Scientist: What stands out on this target is a phenylalanine near the start of a helix, with acidic residues just before it. A nearby loop carries leucine, histidine and serines. The target is an AMP-dependent ligase C-terminal domain-containing protein from Hymenobacteraceae, and the binder is a nanobody. Each chain is numbered sequentially.

Target sequence: MLISHGVNFFHTQVEDVLKELLHISSYYQVTATRTGSMDKVEVSNELDEFYMHTLGLSEITEESVVQHESLRQLRGECIKKIKDNIGLSMDVKLVAYGALPRSEGGKLSRIKDLRTVYS

Starting nanobody: QVKLEESGGGLVQAGGSLRLSCAASGRDISDFKFGWFRQTPGKERELVAAIGLSASDTHYADSVKGRFTISRDNAKSTVYLQMNSLKPEDTAVYYCAASDYPTQTTYWGPGTQVTVSS

Structure prediction before any mutation:
């Protein structure tokens, strides 16, 4: 469970939103950071394996997203669906299938909370 | 644990239509995404159409947009590819692929030949 801007959410709520996106796989990671008084929540999403076959890319970078309209549209769709269903504006990063680190035993850590508690 | 079998391929004249079926057995398909791929000799498989967990979540290659329609019937455990206005360049072996969303395990059918004569 994460709290951002007074909203509680579980990473499984993100999963439920994203599973309806054809080109997004089941692999994602939610990272929370804080700079000054502002929280930032980012979802890194691995692209679906079928979609990777059509792109001809081994990595997905910000330049890849700039150059490919389909990736720009997909990122926007992720942002919109998360906002509509969870009520938070999250940054979305698209990454290649297999790019997110796996824990021992092959499981992906879903949450990385790096925020500093304010005193 | 999932077996896929394509049917509906064959020889057709340019401008004609075919409907491919992909029958899945072994599990309920509600958690699967499906894709139709095609391959010509000496080339890699290319994605033709895909359908998500929701039947409305579809994607088409530019070369087939407006001519091909992917659909799914979960009650019949079957995915379809309606191919209209066929062209000789659509000649290929067509493969059904299923990806189990929770595990990302991919299953492939043996393929069905589609031949479009001019």

Colleague: The phenylalanine is target Phe50, beside Asp48 and Glu49. In the starting model, binder Phe37, Ala97, Ser99 and Thr106 pack against it. Binder Lys33 pairs with target Asp48 and reaches the loop around target Leu22, while binder Tyr101 and Gln104 cover target Ser25 and Ser26. These structures are predicted, and the binding labels are computed from their interfaces, not measured.

Scientist: Take Ser99 to Trp, in CDR3. The serine packs on target Phe50. Is this mutant predicted to improve on the reference, which for now is the starting design?

Colleague: No, it is predicted to be a large step backward, so the reference stays. The modelled complex has no trustworthy placement, which leaves no new contacts to read. The likely problem is size: a bulky ring replaces a very small side chain.

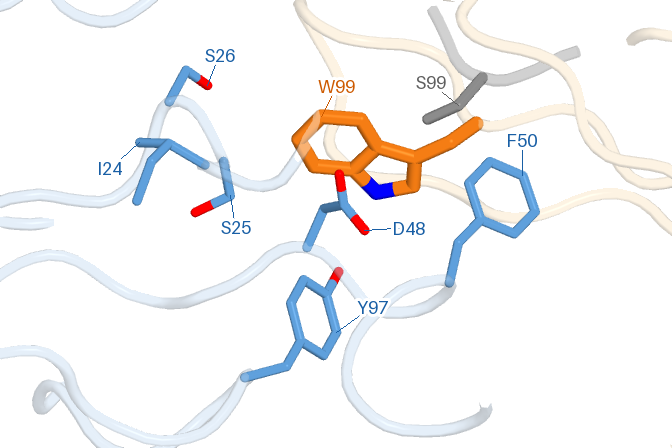
Close-up of Ser99 to Trp, with the old side chain in gray, the new one in orange and target residues, including Asp48 and Phe50, in blue. Only one of the repeated predictions is pictured each time, with dashes for its possible hydrogen bonds; a bond that most other predictions lack is treated as absent in the text.

Scientist: Next is Thr103 to Ser, also in CDR3. The threonine only grazes target Tyr27. Does the edit weaken or strengthen the predicted association?

Colleague: It does neither, and the reference is unchanged. Ser103 gains a hydrogen bond from its backbone to target Tyr27, but the side chain has lost only a methyl group, which probably explains the small effect.

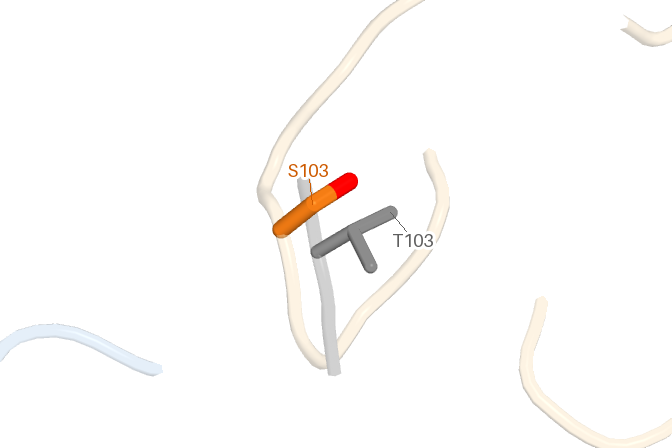
Close-up of Thr103 to Ser, with no target residue near enough to be drawn.

Scientist: Back at position 99, consider Ser99 to Phe. The serine's contact is again target Phe50. Is this mutant a poorer predicted binder than the reference?

Colleague: Yes, a much poorer one, and it is set aside. Again the model gives no reliable pose. Phe is smaller than Trp but still far larger than Ser, so crowding remains a plausible reason.

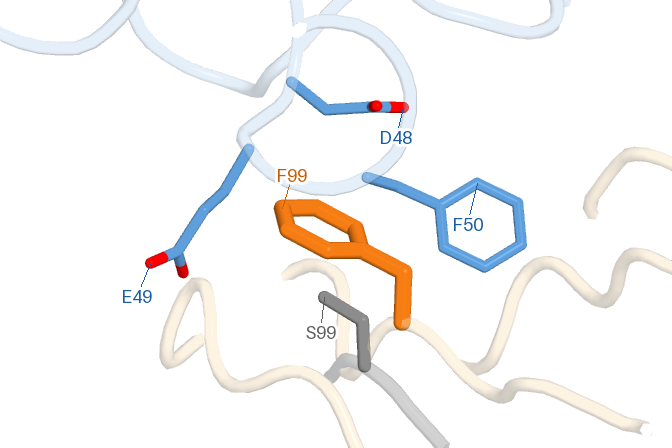
Close-up of Ser99 to Phe, with target Asp48, Glu49 and Phe50 drawn.

Scientist: Now Gln104 to Glu, in CDR3. The glutamine packs on target Ser25, Ser26, Tyr27 and Tyr97, and hydrogen-bonds to Ser26. Does the edit do anything to predicted binding?

Colleague: Yes, it weakens it greatly, so Gln104 stays. No dependable pose emerges. Glu is about the same size as Gln, so the likely culprit is the negative charge replacing a neutral amide.

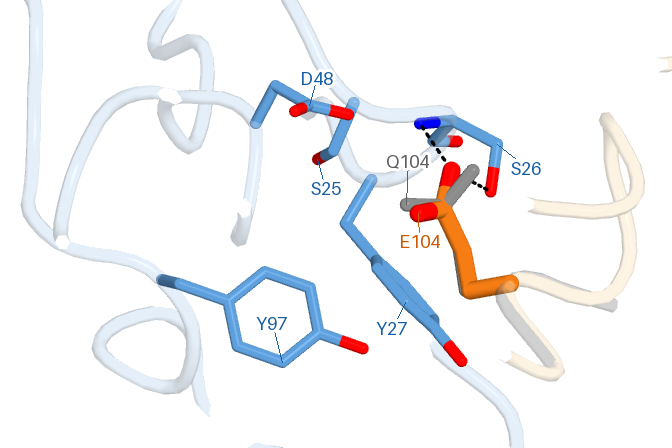
Close-up of Gln104 to Glu, with target Ser25, Ser26, Tyr27, Asp48 and Tyr97 drawn.

Scientist: In CDR1, take Gly35 to Met. The glycine barely reaches target Phe50. Is the mutant predicted to be an improvement?

Colleague: Yes, an improvement, and it becomes the new reference. Met35 packs on target Phe50, and binder Trp108 now does too. Ala97 loses its packing there, and Lys33 loses its hydrogen bonds to the backbone of target Leu21 and Ile24. The gain probably comes from giving Phe50 a greasy partner where there was no side chain.

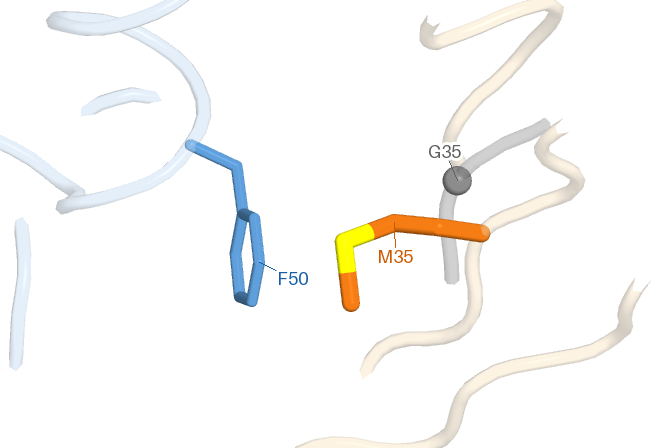
Close-up of Gly35 to Met, with target Phe50 drawn.

Scientist: With Met35 in place, try Gln104 to His. The glutamine still lies over target Ser25, Ser26, Tyr27 and Tyr97, bonded to Ser26. Does this strengthen or weaken the modelled association?

Colleague: It weakens it greatly, and the reference keeps Gln104. The pose is again unreliable. His can hydrogen-bond, but its ring has a different shape from the amide, so polarity alone seems not to be enough here.

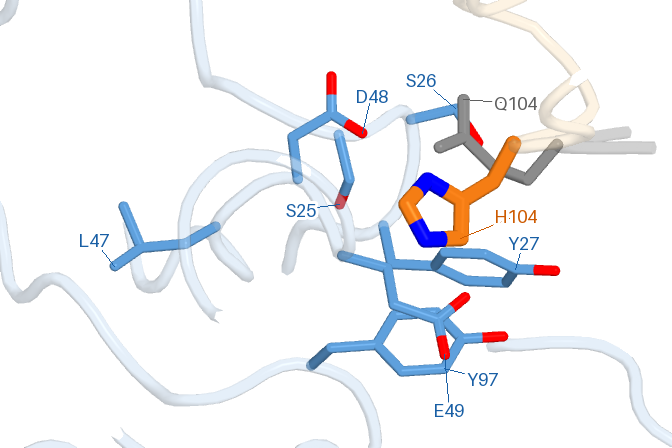
Close-up of Gln104 to His, with target residues including Ser25, Ser26, Tyr27 and Tyr97 drawn.

Scientist: Thr103 to Ser comes up again, now beside Met35. In this reference, the Thr103 backbone hydrogen-bonds to target Tyr27. Is the mutant a poorer predicted binder?

Colleague: Yes, much poorer, so Thr103 remains. Ser103 only grazes target Tyr27, and the backbone bond is gone. That loss may contribute, but it hardly explains so large a drop, especially as the same edit is neutral beside Gly35. The effect seems to depend on context.

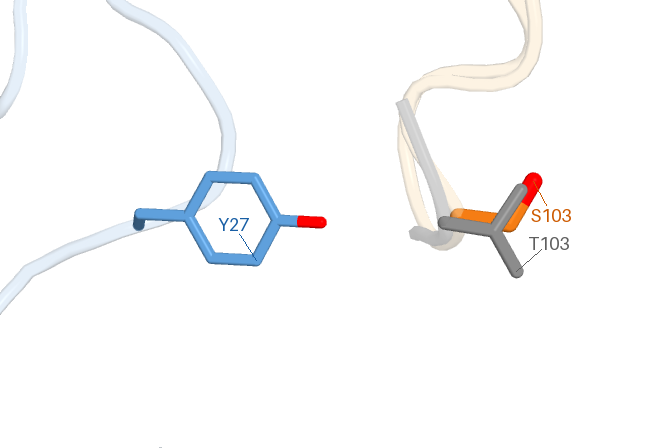
Close-up of Thr103 to Ser in the Met35 background, with target Tyr27 drawn.

Scientist: Position 99 again, this time Ser99 to Lys. In the current reference the serine barely meets target Phe50. Does this edit do anything to predicted binding?

Colleague: Yes, it strengthens it, and Lys99 is carried forward. It forms a salt bridge with target Asp48 and packs on Phe50. Lys33 gives up its own salt bridge to Asp48 but regains a hydrogen bond to the backbone of Ile24, and Tyr101 gains one to the backbone of Ser25. A positive charge beside an acidic residue is the likely benefit.

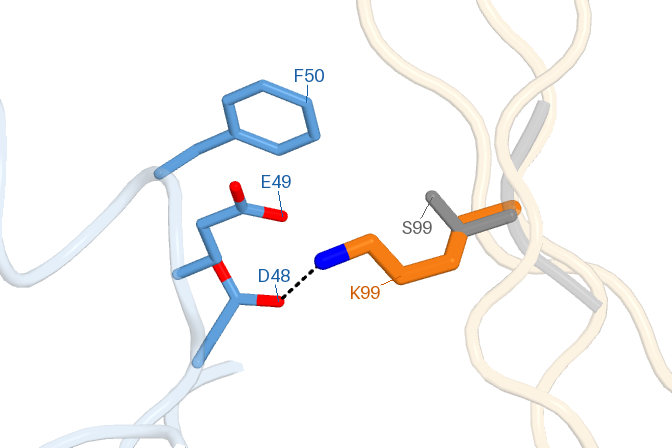
Close-up of Ser99 to Lys, with target Asp48, Glu49 and Phe50 drawn.

Scientist: Now Tyr101 to Ala, in CDR3. The tyrosine packs on target Lys19, Ser25 and Ser26. Its side chain hydrogen-bonds to the backbone of Lys19 and Ser25, and its own backbone bonds to Ser26. Is the mutant predicted to beat the reference?

Colleague: No, it is a large step backward, and Tyr101 stays. Ala101 barely touches target Lys19 and Ser26. Nearby, Thr103 loses its bond to Tyr27, and Gln104 loses its bond to Ser26 and its packing on Tyr97. Ala has neither ring nor hydroxyl, so most of the contact goes with them.

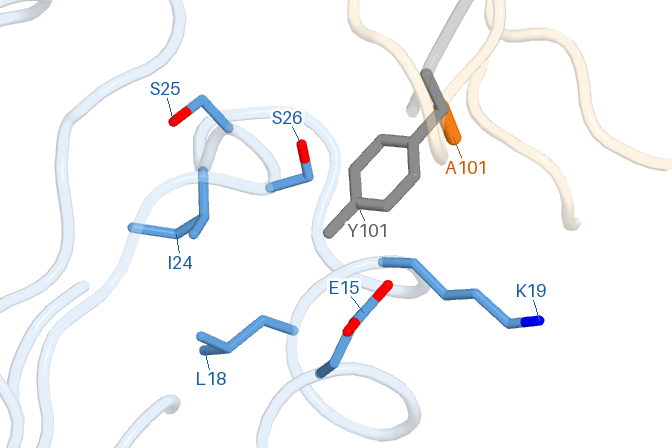
Close-up of Tyr101 to Ala, with target residues including Lys19, Ser25 and Ser26 drawn.

Scientist: Return to position 35 with Met35 to Phe. The methionine packs on target Phe50. Does the edit strengthen or weaken the predicted association?

Colleague: It strengthens it, so Phe35 joins Lys99 in the new reference. Phe35 packs on the same target residue, while Tyr101 loses its hydrogen bond to the backbone of Ser25. An aromatic ring probably suits another aromatic ring better than a flexible chain does.

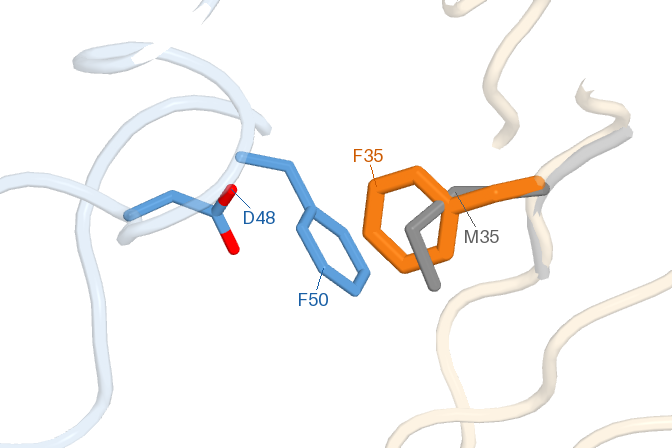
Close-up of Met35 to Phe, with target Asp48 and Phe50 drawn.

Scientist: Thr106 to Trp, in CDR3, is next. The threonine packs on target Phe50. Is this mutant a poorer predicted binder than the reference?

Colleague: No, it is about equivalent, and the reference stands. Trp106 hydrogen-bonds to target Glu49 instead. Lys33 regains its salt bridge to Asp48, and Leu47 and Ala50 now pack on Phe50. Against that, Phe37 leaves Phe50, Leu47 leaves Thr54 and His59 leaves His23. The gains and losses may simply offset.

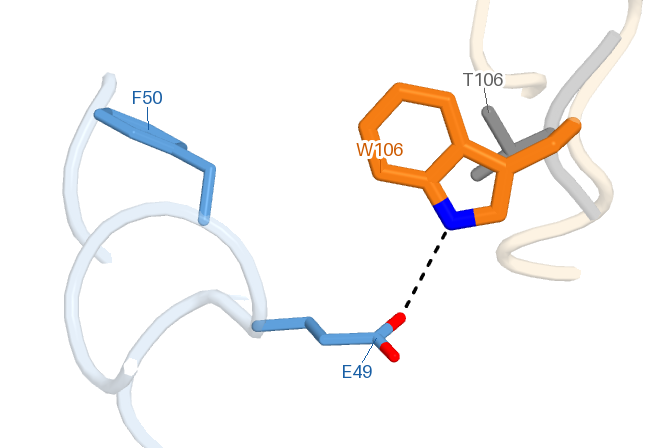
Close-up of Thr106 to Trp, with target Glu49 and Phe50 drawn.

Scientist: What about Tyr101 to Leu? The tyrosine packs on target Lys19, Ser25 and Ser26, with a side-chain bond to the backbone of Lys19 and a backbone bond to Ser26. Does the edit change predicted binding?

Colleague: Yes, it weakens it greatly, and Tyr101 is kept. Leu101 still packs on target Lys19 and keeps the backbone bond, but it loses the serine packing and the side-chain bond. Pro102 and Thr103 also lose their backbone bonds to the target. Greasy bulk without a ring or hydroxyl seems a poor substitute.

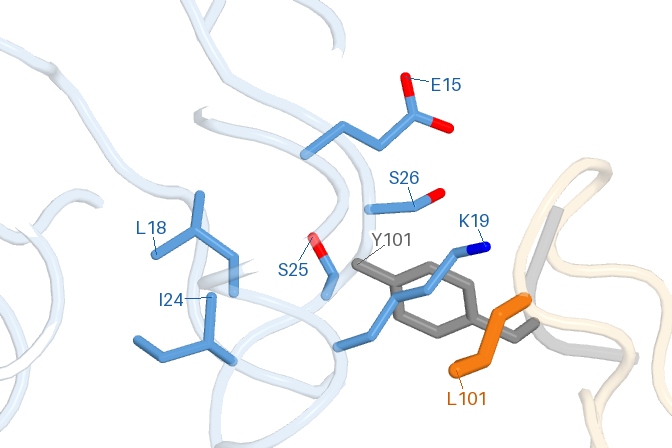
Close-up of Tyr101 to Leu, with target residues including Lys19, Ser25 and Ser26 drawn.

Scientist: And Tyr101 to Gln, which replaces those same tyrosine contacts with a polar chain? Is it predicted to be an improvement?

Colleague: No, it is a step backward, and the reference holds. Gln101 keeps only the backbone bond to target Ser26. Lys99 shifts its salt bridge from Asp48 to Glu49, and Pro102 loses its bond to Ser26. The missing aromatic packing is the likely cost.

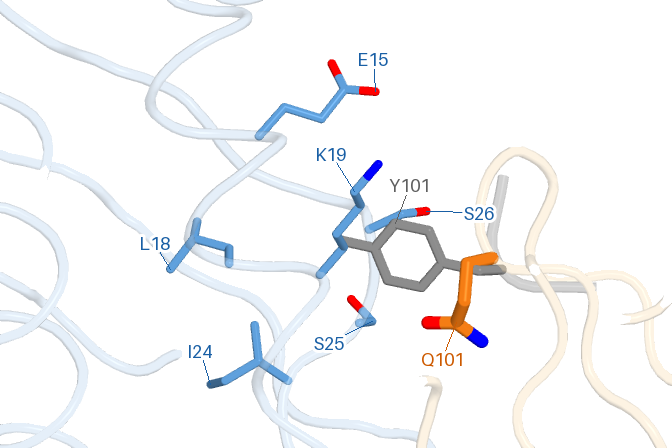
Close-up of Tyr101 to Gln, with target residues including Lys19, Ser25 and Ser26 drawn.

Scientist: In CDR2, take Thr58 to Tyr. The threonine barely meets target Leu22. Does the mutant associate more strongly or more weakly in the predictions?

Colleague: Neither, so Thr58 stays. Tyr58 also just skims target Leu22. The larger ring apparently finds little to hold.

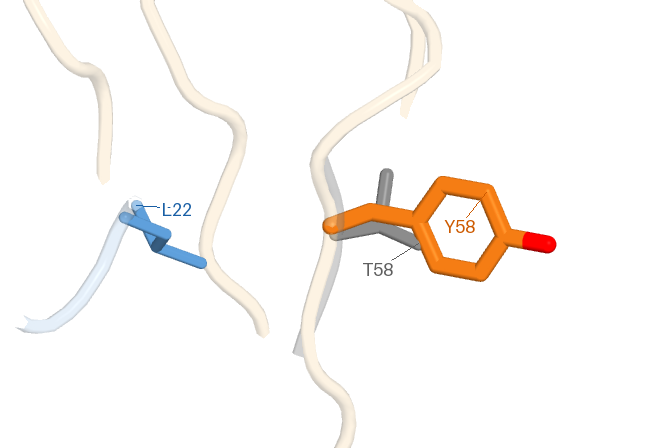
Close-up of Thr58 to Tyr, with target Leu22 drawn.

Scientist: Consider Tyr101 to Lys, again replacing the tyrosine that covers target Lys19, Ser25 and Ser26. Is it a poorer predicted binder?

Colleague: Yes, much poorer, and it is dropped. Lys101 hydrogen-bonds to the backbone of target Lys19, Leu21 and Ile24 and packs on Lys19, yet the serine packing disappears. Thr103 also loses its bond to Tyr27. Extra hydrogen bonds evidently do not make up for the lost ring in the model.

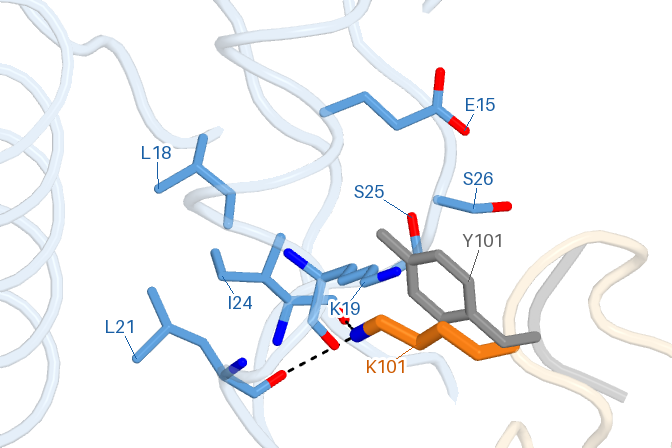
Close-up of Tyr101 to Lys, with target residues including Lys19, Leu21, Ile24 and Ser26 drawn.

Scientist: Now Phe35 to Lys. The phenylalanine packs on target Phe50. Does this edit affect predicted binding?

Colleague: Yes, it weakens it greatly, so Phe35 remains. Lys35 pairs with target Asp48 and still packs on Phe50, but Lys33 loses its packing on Leu22. A charged chain is probably a poorer partner for Phe50 than a ring, even with the added salt bridge.

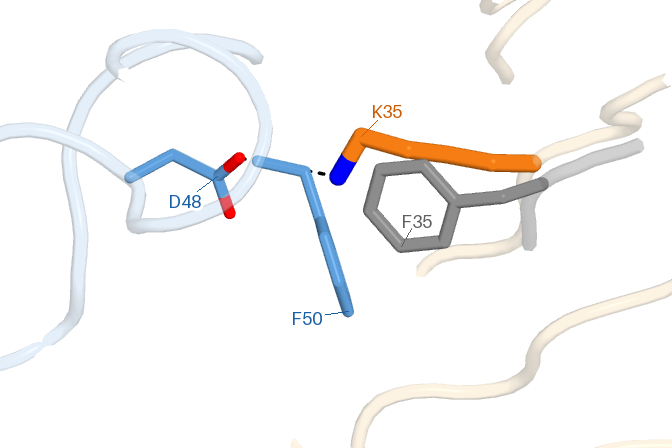
Close-up of Phe35 to Lys, with target Asp48 and Phe50 drawn.

Scientist: Thr58 to Trp offers a still larger ring where threonine only brushes target Leu22. Is it predicted to improve on the reference?

Colleague: No, it is roughly equal, and nothing changes. Trp58 has the same marginal contact with target Leu22, so size alone seems to bring little here.

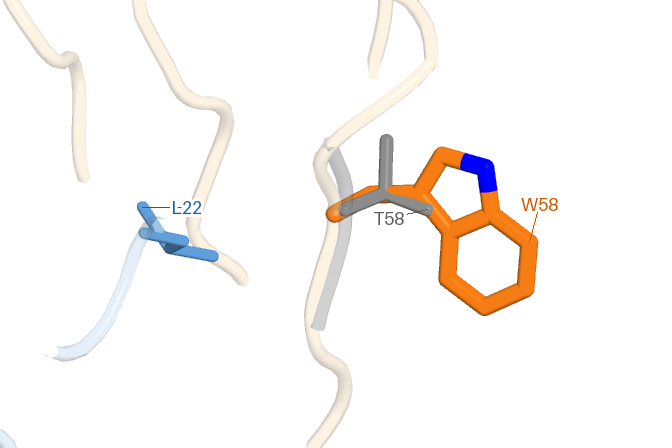
Close-up of Thr58 to Trp, with target Leu22 drawn.

Scientist: Then Asp57 to Lys, in CDR2. The aspartate packs on target Leu22. Does it strengthen or weaken the predicted association?

Colleague: Neither, so Asp57 stays. Lys57 lightly touches target Glu20, Leu22 and Glu77, and Tyr101 regains a bond to the backbone of Ser25. Attraction to the glutamates may offset the lost packing.

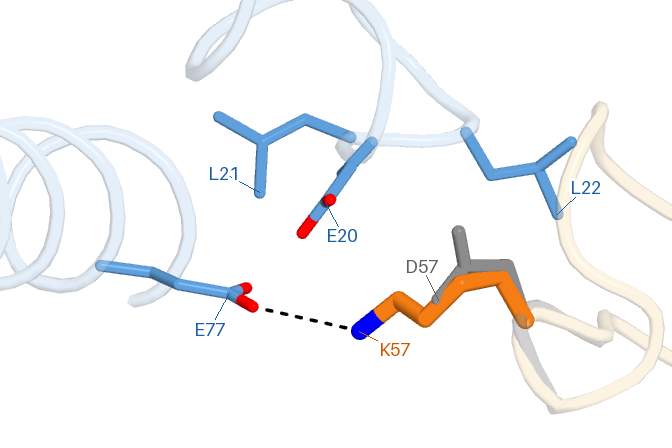
Close-up of Asp57 to Lys, with target Glu20, Leu21, Leu22 and Glu77 drawn.

Scientist: Which design stands at the end?

Colleague: The one with Phe35 and Lys99, predicted to bind far better than the start.

Final nanobody: QVKLEESGGGLVQAGGSLRLSCAASGRDISDFKFFWFRQTPGKERELVAAIGLSASDTHYADSVKGRFTISRDNAKSTVYLQMNSLKPEDTAVYYCAAKDYPTQTTYWGPGTQVTVSS

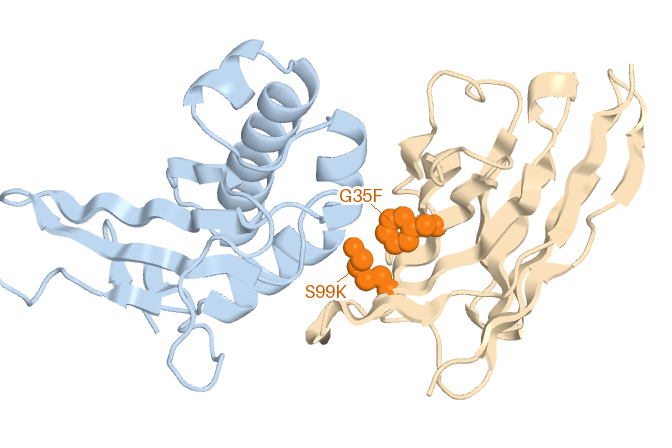
The whole final complex, with the target in pale blue, the binder in pale orange and the side chains that differ from the start as orange spheres.

Scientist: So what does this target want from a binder?

Colleague: The predictions favor an aromatic side chain at position 35 against target Phe50: Phe over Met, Met over Gly, and not Lys. At 99 they favor Lys, which can pair with target Asp48. Trp and Phe fare badly there, though they are tried beside Gly35 rather than Met35, so the comparison is not clean.

Tyr101 looks essential: Ala, Leu, Gln and Lys all lose its packing on target Ser25 and Ser26, and all are predicted to be worse. Gln104 is best left as a neutral amide, since neither Glu nor His replaces it. Thr103 is safest unchanged, because Ser is harmless in one background and costly in another. Positions 57, 58 and 106 tolerate the edits tried, without gain. Whether any of these designs really binds remains unknown.